Tuning a nanobody against a stress-response barrel protein

The target is a stress-response A/B barrel domain protein from Clostridia. Its site combines a helix with neighboring β-strands and mixes nonpolar side chains with positive charges. Nothing here is measured: every structure and every effect on binding comes from a model.

Target sequence: MVRHIIFWTFSDKVNDSNRKEVLKMMSDSVKNLVGKIPGLIKAEIGENFADSDCDFVFYAEFERMENIPAFQVHPLHIAHKERSAPYVKTRFVADYVSE

Starting nanobody: QVQLVESGGSLVQPGGSLRLSCAASGRGFDPFTIGWFRQAPGKEREFVAAINLYSGSTNYADSAKGRFTLSRDNTKNTVYLQMNSLKPDDTAVYYCAASLRNDISPDPEKYDYWGQGTQVTVSS

Predicted structure:
Amino acid sequence: MVRHIIFWTFSDKVNDSNRKEVLKMMSDSVKNLVGKIPGLIKAEIGENFADSDCDFVFYAEFERMENIPAFQVHPLHIAHKERSAPYVKTRFVADYVSE
Amino acid sequence: QVQLVESGGSLVQPGGSLRLSCAASGRGFDPFTIGWFRQAPGKEREFVAAINLYSGSTNYADSAKGRFTLSRDNTKNTVYLQMNSLKPDDTAVYYCAASLRNDISPDPEKYDYWGQGTQVTVSS
Repeated sequence: MVRHIIFWTFSDKVNDSNRKEVLKMMSDSVKNLVGKIPGLIKAEIGENFADSDCDFVFYAEFERMENIPAFQVHPLHIAHKERSAPYVKTRFVADYVSE
Repeated sequence: QVQLVESGGSLVQPGGSLRLSCAASGRGFDPFTIGWFRQAPGKEREFVAAINLYSGSTNYADSAKGRFTLSRDNTKNTVYLQMNSLKPDDTAVYYCAASLRNDISPDPEKYDYWGQGTQVTVSS
């Protein structure tokens, strides 16, 4: 099992009035990829409630390491990135294998 | 390891055209922005153009507007710089650079990764 985790920060276009809507849009968008992108087992968006430098998390599970580069260039994932682009600023990525 | 590889640099006549490519690779590498910079002998590195890979938004230096066009192919992690109506003043080493920030800044200090460069020479 391969885990793909991204810690995200919001851009200045996200504020208290639209944050829930943005998170819901991104969550629906990543869940819609499951079953359509080969090797993608799970995808979710989680809002961070810790006092830290992260606003939200993308968590994904893949069958194999090779699925991650294929996911990166997949048209459906590219469309998700374009949809979310206005609302994100920075990211940290961790990829690891877990049994 | 992260790599940016430029290609397409050549010798051309004034008024000619070239297409430069910047191919990005690296496990987990997904930059927001690819920028093009150039440096002529004895001059400082200057901004040419940048494109945001997520949104497709672009920023062009005044010297490039109307003559140079950026495009992207996210399925190949590649950015193209189409350079038309080339002038001797366009002679330089052209570098692509990548930013992990979601902006299209002309400031080279905002770019985290740099390619090795490709030579463009415009001469009769």

Residues are numbered sequentially along each chain, not by an antibody scheme. Substitutions are always in the nanobody, and each mutant is built on and compared with the baseline, the best design so far.

We begin with L100D+N102K in CDR3. Leu100 grazes target Lys89, while Asn102 lies against that lysine and hydrogen-bonds to the backbone of target Ala85, Val88 and Lys89. The prediction is that the pair weakens binding. No reliable pose emerges; lysine may be a poor replacement for a short amide that bonds to backbone.

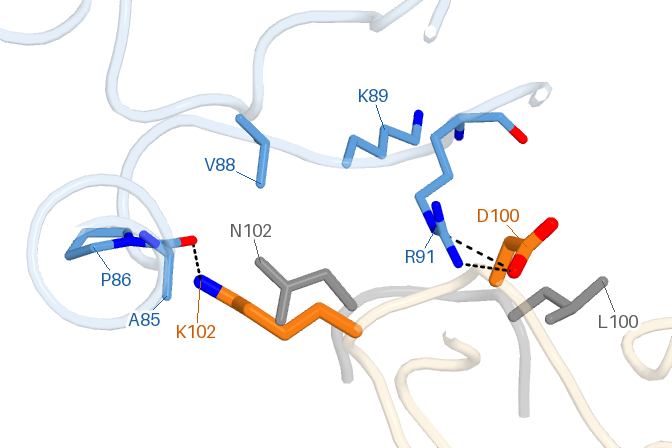
L100D+N102K near target Ala85, Val88 and Lys89, with old side chains gray, new ones orange and target residues blue. The close-ups each come from a single predicted structure, whose polar contacts are dashed; a bond that most other predictions lack is treated as absent in the text.

In D30S+Y54F, CDR1's Asp30 starts with salt bridges to target Lys81 and Arg91, and CDR2's Tyr54 rests on target Trp8, Lys81 and Ala85. The pair is predicted to be unfavorable for binding. Its placement is uncertain, and losing either the charge or the hydroxyl could be responsible.

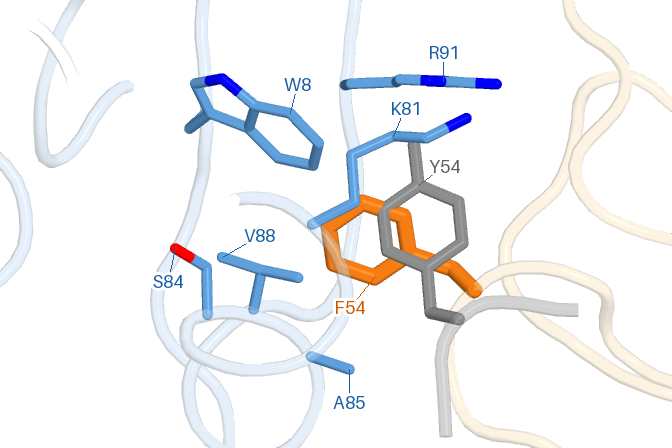
Y54F beside target Trp8, Lys81 and Ala85.

D30Q+N102I replaces the same salt-bridging aspartate along with the backbone-bonding asparagine. Modelled binding is impaired. The model cannot place this mutant with confidence, plausibly because glutamine has no charge and isoleucine's side chain cannot hydrogen-bond.

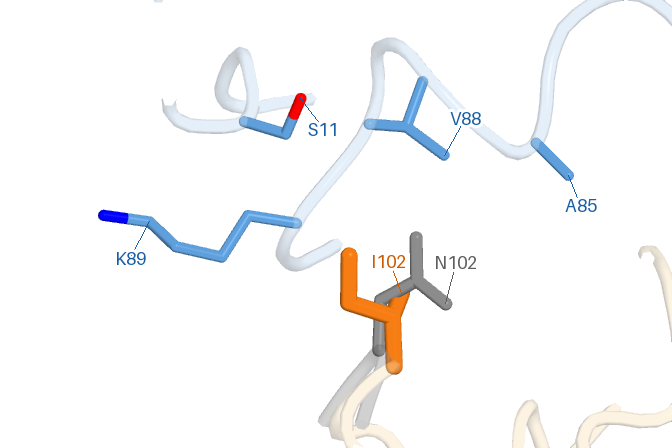
N102I overlaid on the baseline pose, near target Ala85, Val88 and Lys89.

D30W+Y54N again alters the aspartate between the target's Lys81 and Arg91 and the tyrosine on its Trp8. The computed outcome is a less stable complex. No dependable pose results, and the loss of both an acid and a packing ring may explain it.

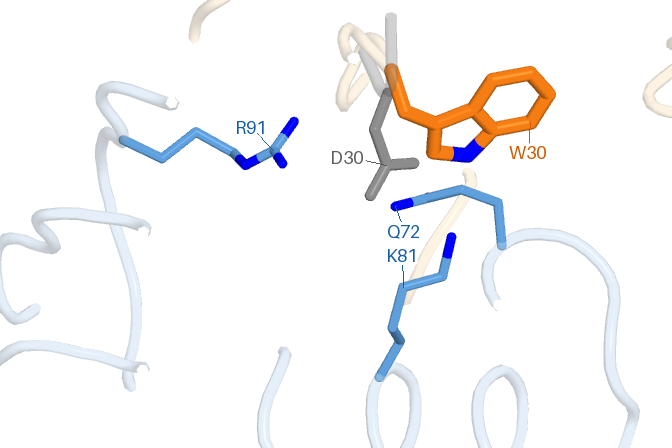
D30W overlaid on the baseline pose, near target Gln72, Lys81 and Arg91.

Y54W+R101W changes that tyrosine together with CDR3's Arg101, which only brushes target Lys89. My guess, from the model, is that binding stays about the same. Trp54 keeps the tyrosine's packing partners, and Trp101 settles against target Lys89 and Thr90. Another large aromatic seems tolerable at 54, at least in this pairing. The baseline stands.

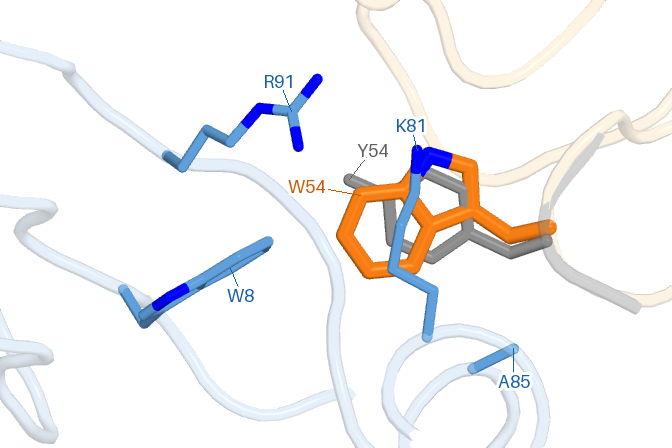
Y54W beside target Trp8, Lys81, Ala85 and Arg91.

Y54F+I104L pairs a change to the packed tyrosine with one at CDR3's Ile104, which has no lasting target contact. The model rates it unfavorable for binding. It finds no convincing pose. Both substitutions are conservative, but a second setback with Phe54 hints that the ring's polar group matters.

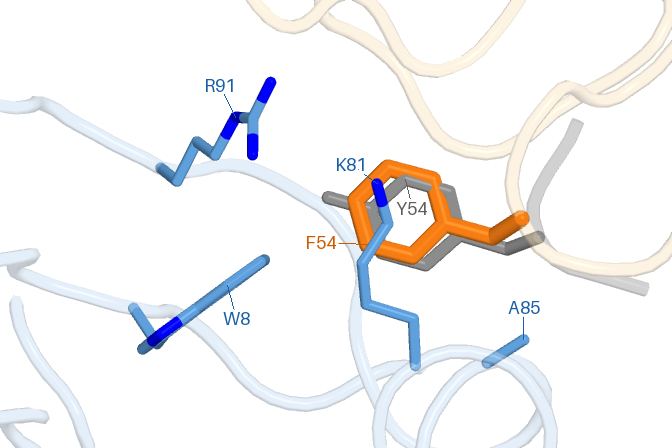
Y54F with target Trp8, Lys81, Ala85 and Arg91.

F29R+F32M replaces two CDR1 rings: Phe29 has no consistent partner, while Phe32 sits on target Trp8, Val88 and Lys89. Predicted binding is improved, and this becomes the baseline. The pose shifts. Arg29 forms a salt bridge with target Asp53, hydrogen-bonds to Thr90 and lies along Arg91 and Phe92, while Met32 packs on target Trp8 and Arg91. The nanobody's Asp30 gives up its salt bridges but pairs its backbone with target Arg91 and touches Val93, and its Pro31 also gains a backbone hydrogen bond to that arginine. A closer fit of CDR1 along the strand probably explains the gain.

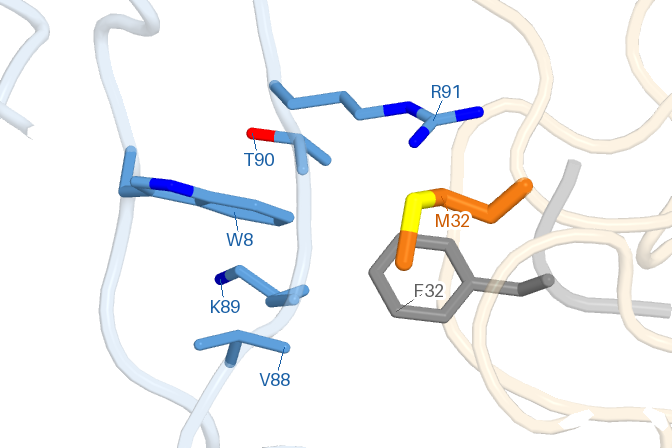
F32M beside target Trp8, Val88, Lys89 and Arg91.

L100Y+N102S changes a leucine that skims target Lys89 and Thr90, and the asparagine still bonded to target Ala85, Val88 and Lys89. In the model, it destabilizes the complex. Tyr100 adds only a glancing contact, Ser102 keeps just the backbone pairing with target Lys89, and Asp30 loses its hold on target Arg91. Serine is probably too short to reproduce the amide's bonds.

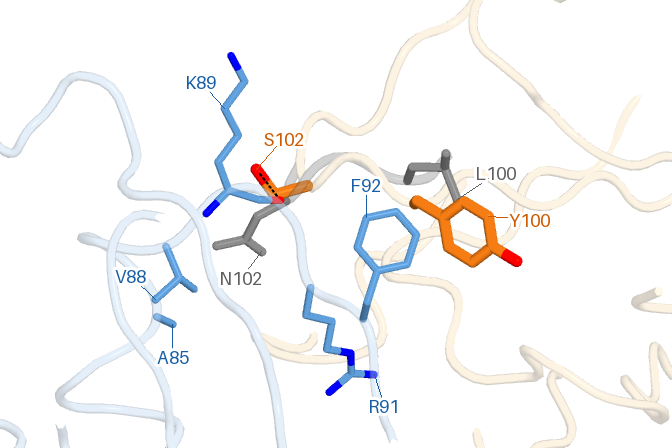
L100Y+N102S near target Ala85, Val88, Lys89 and Arg91.

R29N+L53E replaces the arginine bridging to target Asp53 and CDR2's Leu53, which lightly touches target Lys81 and Arg91. The prediction is that binding weakens sharply. No trustworthy pose remains. Asparagine lacks arginine's reach and charge, though the new glutamate may share the blame.

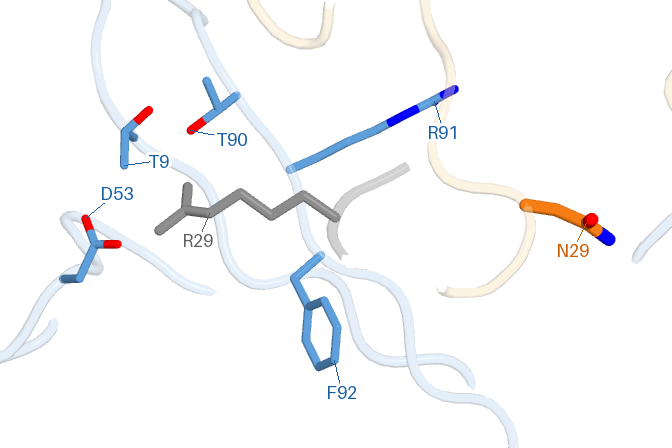
R29N overlaid on the baseline pose, near target Asp53, Thr90, Arg91 and Phe92.

In G28I+Y54K, CDR1's Gly28 starts at the fringe of target Phe92. Tyr54 by now packs on target Trp8, Lys81, Ala85 and Val88 and hydrogen-bonds to Ser84. The pair is predicted to be highly unfavorable. Its pose is unresolved: lysine may be repelled by target Lys81, and isoleucine may restrict the loop.

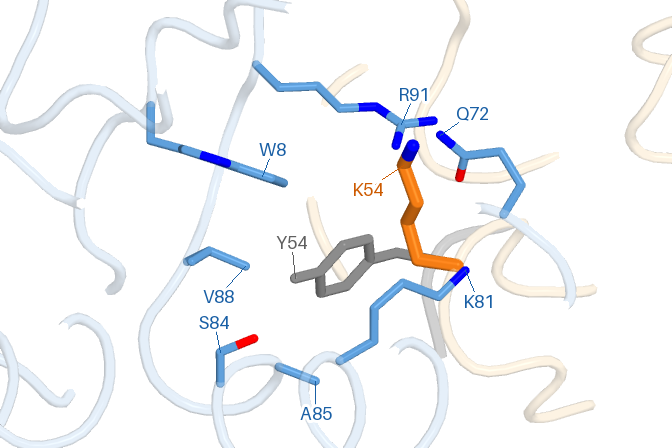
Y54K overlaid on the baseline pose, near target Trp8, Lys81, Ser84 and Ala85.

D30E+S55D lengthens the aspartate that contacts target Arg91 and Val93, and replaces CDR2's Ser55, which grazes target Ala85. Computed binding is roughly preserved, so the baseline stays. Glu30 keeps the Arg91 contacts but loses Val93, while Asp55 packs on target Ala85 and Arg101 on target Lys89. The gains and losses may cancel.

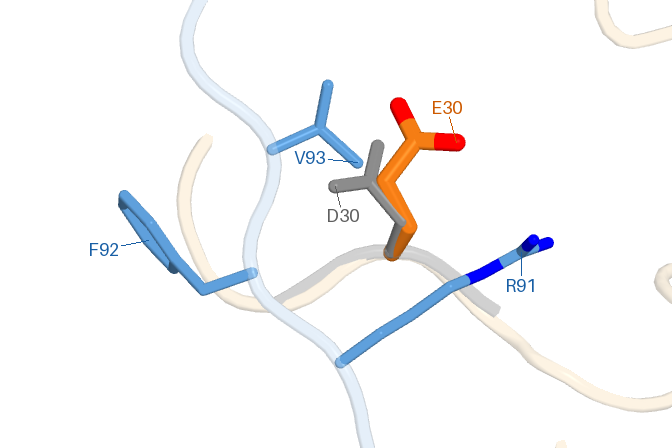
D30E beside target Arg91, Phe92 and Val93.

P31F+R101E changes Pro31, whose backbone hydrogen-bonds to target Arg91, and Arg101, whose positive charge sits near target Lys89. The predicted outcome is a far more stable complex, and the baseline takes both substitutions. Phe31 keeps the backbone bond, and Glu101 packs on Lys89. Meanwhile Arg29 leaves target Asp53, Thr90 and Phe92 for a salt bridge with Asp95, packing on Val93 and a backbone bond to Arg91. Relief of repulsion may help, but removing it with Trp101 brought no net gain alongside Trp54, so the negative charge or the CDR1 rearrangement may matter too.

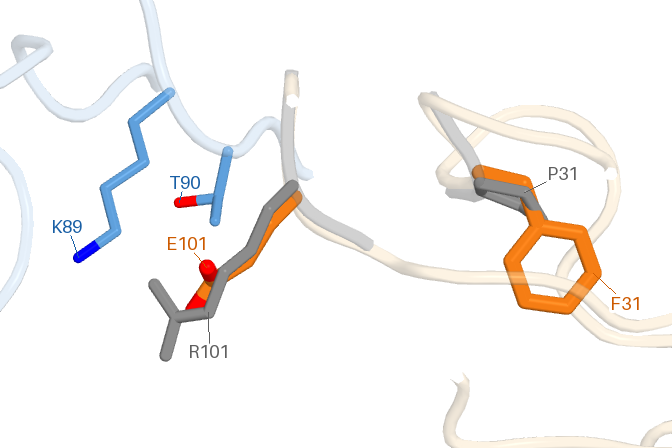
P31F+R101E with target Lys89 and Thr90.

T33V+I104D alters CDR1's Thr33 and CDR3's Ile104, neither in steady contact with the target. My guess, following the model, is that it strengthens binding, and it becomes the baseline. The new residues make no lasting contact either, so contacts do not explain the gain.

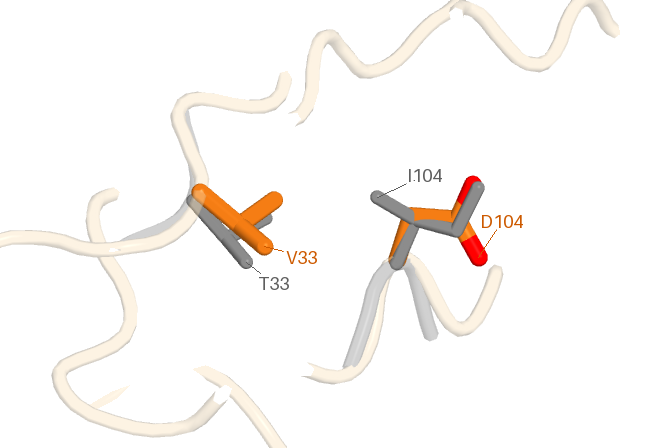
T33V+I104D, with no target residue near enough to show.

M32D+E101K replaces the methionine on target Trp8 and Arg91 and the glutamate on target Lys89. It is computed to be very unfavorable for binding. No credible pose is found, plausibly because it puts a charge against the tryptophan and restores like charge beside the lysine.

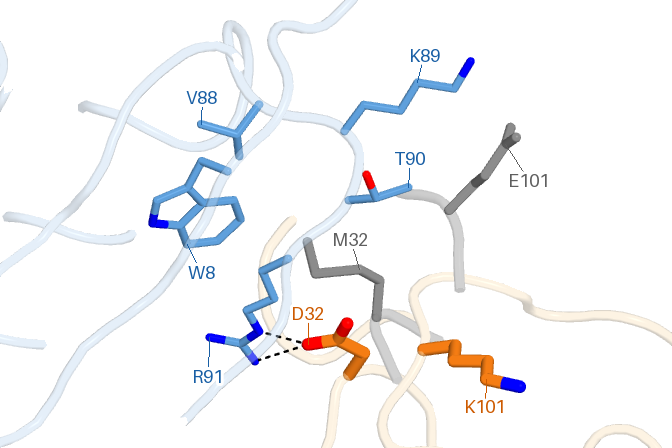
M32D+E101K near target Trp8, Lys89 and Arg91.

D30Q+Y54E changes Asp30, now packed on target Phe92 and bonded to the Val93 backbone, and the tyrosine spanning target Trp8 and the helix. Modelled binding is severely impaired. Gln30 merely packs on Val93. Glu54 gains a salt bridge with target Arg91 but loses Ser84, Ala85 and Val88, and framework Asn74 lets go of target Val73. One ion pair apparently cannot repay these losses.

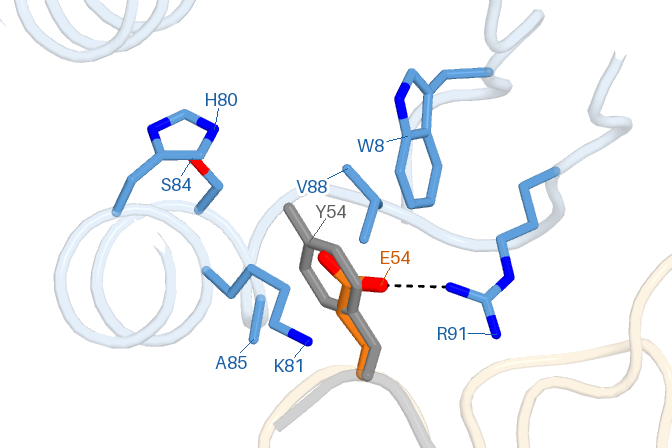
Y54E among target Trp8, Lys81, Ser84, Ala85 and Arg91.

E101Q+N102W replaces the glutamate resting on target Lys89 and the asparagine bonded to the adjacent target backbone. The model predicts a much less stable complex. Gln101 still packs on Lys89, which Met32 now touches too, but Trp102 retains only the backbone pairing with it. Lost bonds to target Ala85 and Val88 are a likely cost, perhaps compounded by the missing charge.

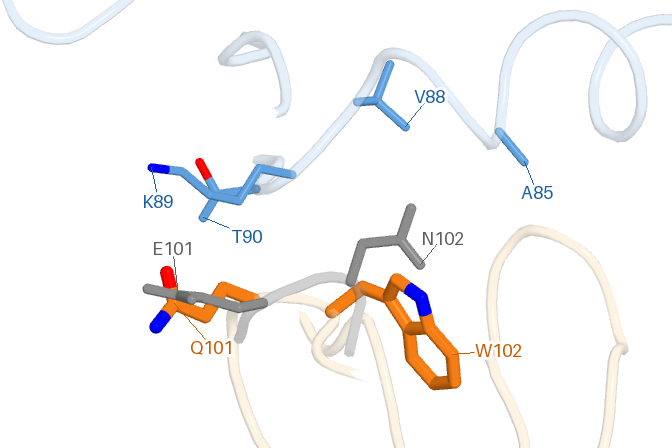
E101Q+N102W near target Ala85, Val88, Lys89 and Thr90.

F31R+Y54F changes Phe31, bonded through its backbone to target Arg91, and Tyr54, with its broad packing and hydrogen bond to target Ser84. The prediction is that binding weakens greatly. Arg31 has no stable contact, possibly repelled by Arg91. Phe54 keeps the packing but loses the Ser84 bond, and Asn74 again leaves target Val73. Either substitution could contribute.

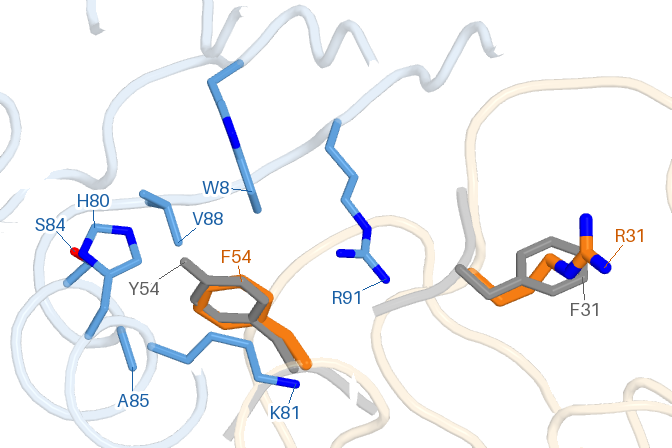
F31R+Y54F near target Trp8, Ser84, Ala85 and Arg91.

R29F+D30S replaces Arg29, which contacts target Arg91, Val93 and Asp95, and Asp30, which engages target Phe92 and Val93. The pair is predicted to be strongly unfavorable. The model settles on no pose, probably because CDR1 loses two neighboring holds on the strand.

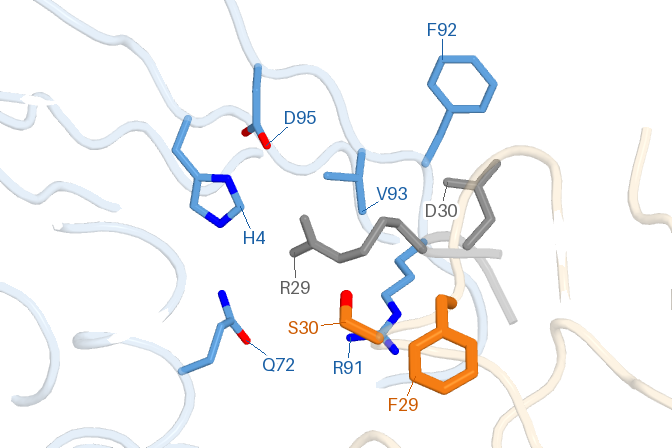
R29F+D30S overlaid on the baseline pose, near target Arg91, Phe92, Val93 and Asp95.

The best design carries F29R+P31F+F32M+T33V+R101E+I104D. It is predicted to bind far better than the starting nanobody, with a confidently modelled interface.

Final sequence: QVQLVESGGSLVQPGGSLRLSCAASGRGRDFMVIGWFRQAPGKEREFVAAINLYSGSTNYADSAKGRFTLSRDNTKNTVYLQMNSLKPDDTAVYYCAASLENDDSPDPEKYDYWGQGTQVTVSS

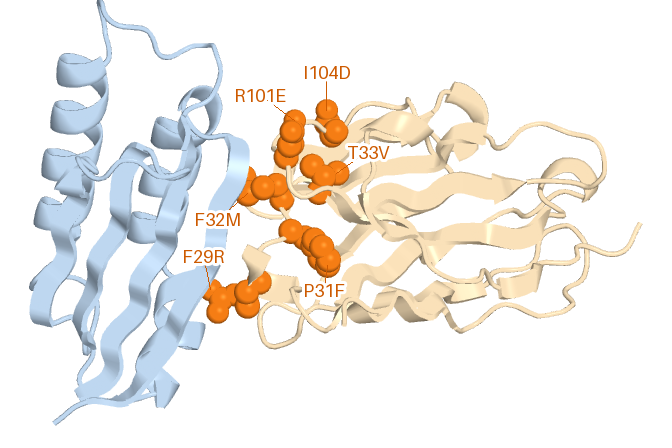
The final complex, with the target pale blue, the nanobody pale orange and side chains that differ from the start as orange spheres.

Substitutions came in pairs, so individual preferences remain inferences. The predictions favor a CDR1 that follows the target strand from Arg91 to Asp95: arginine at 29 to reach an acid, an acid at 30, and nonpolar residues at 31 and 32, with Met32 on target Trp8. At 54 they favor a large aromatic with a polar group, such as tyrosine, which covers target Trp8 and the helix and bonds to Ser84. In CDR3 they favor glutamate at 101 beside target Lys89 and asparagine at 102 for the target backbone, and they reward Val33 with Asp104 for unexplained reasons. They argue against positive charge at 31 or 101, charge at 32 or 54, and giving up Arg29, Asn102 or the acid at 30.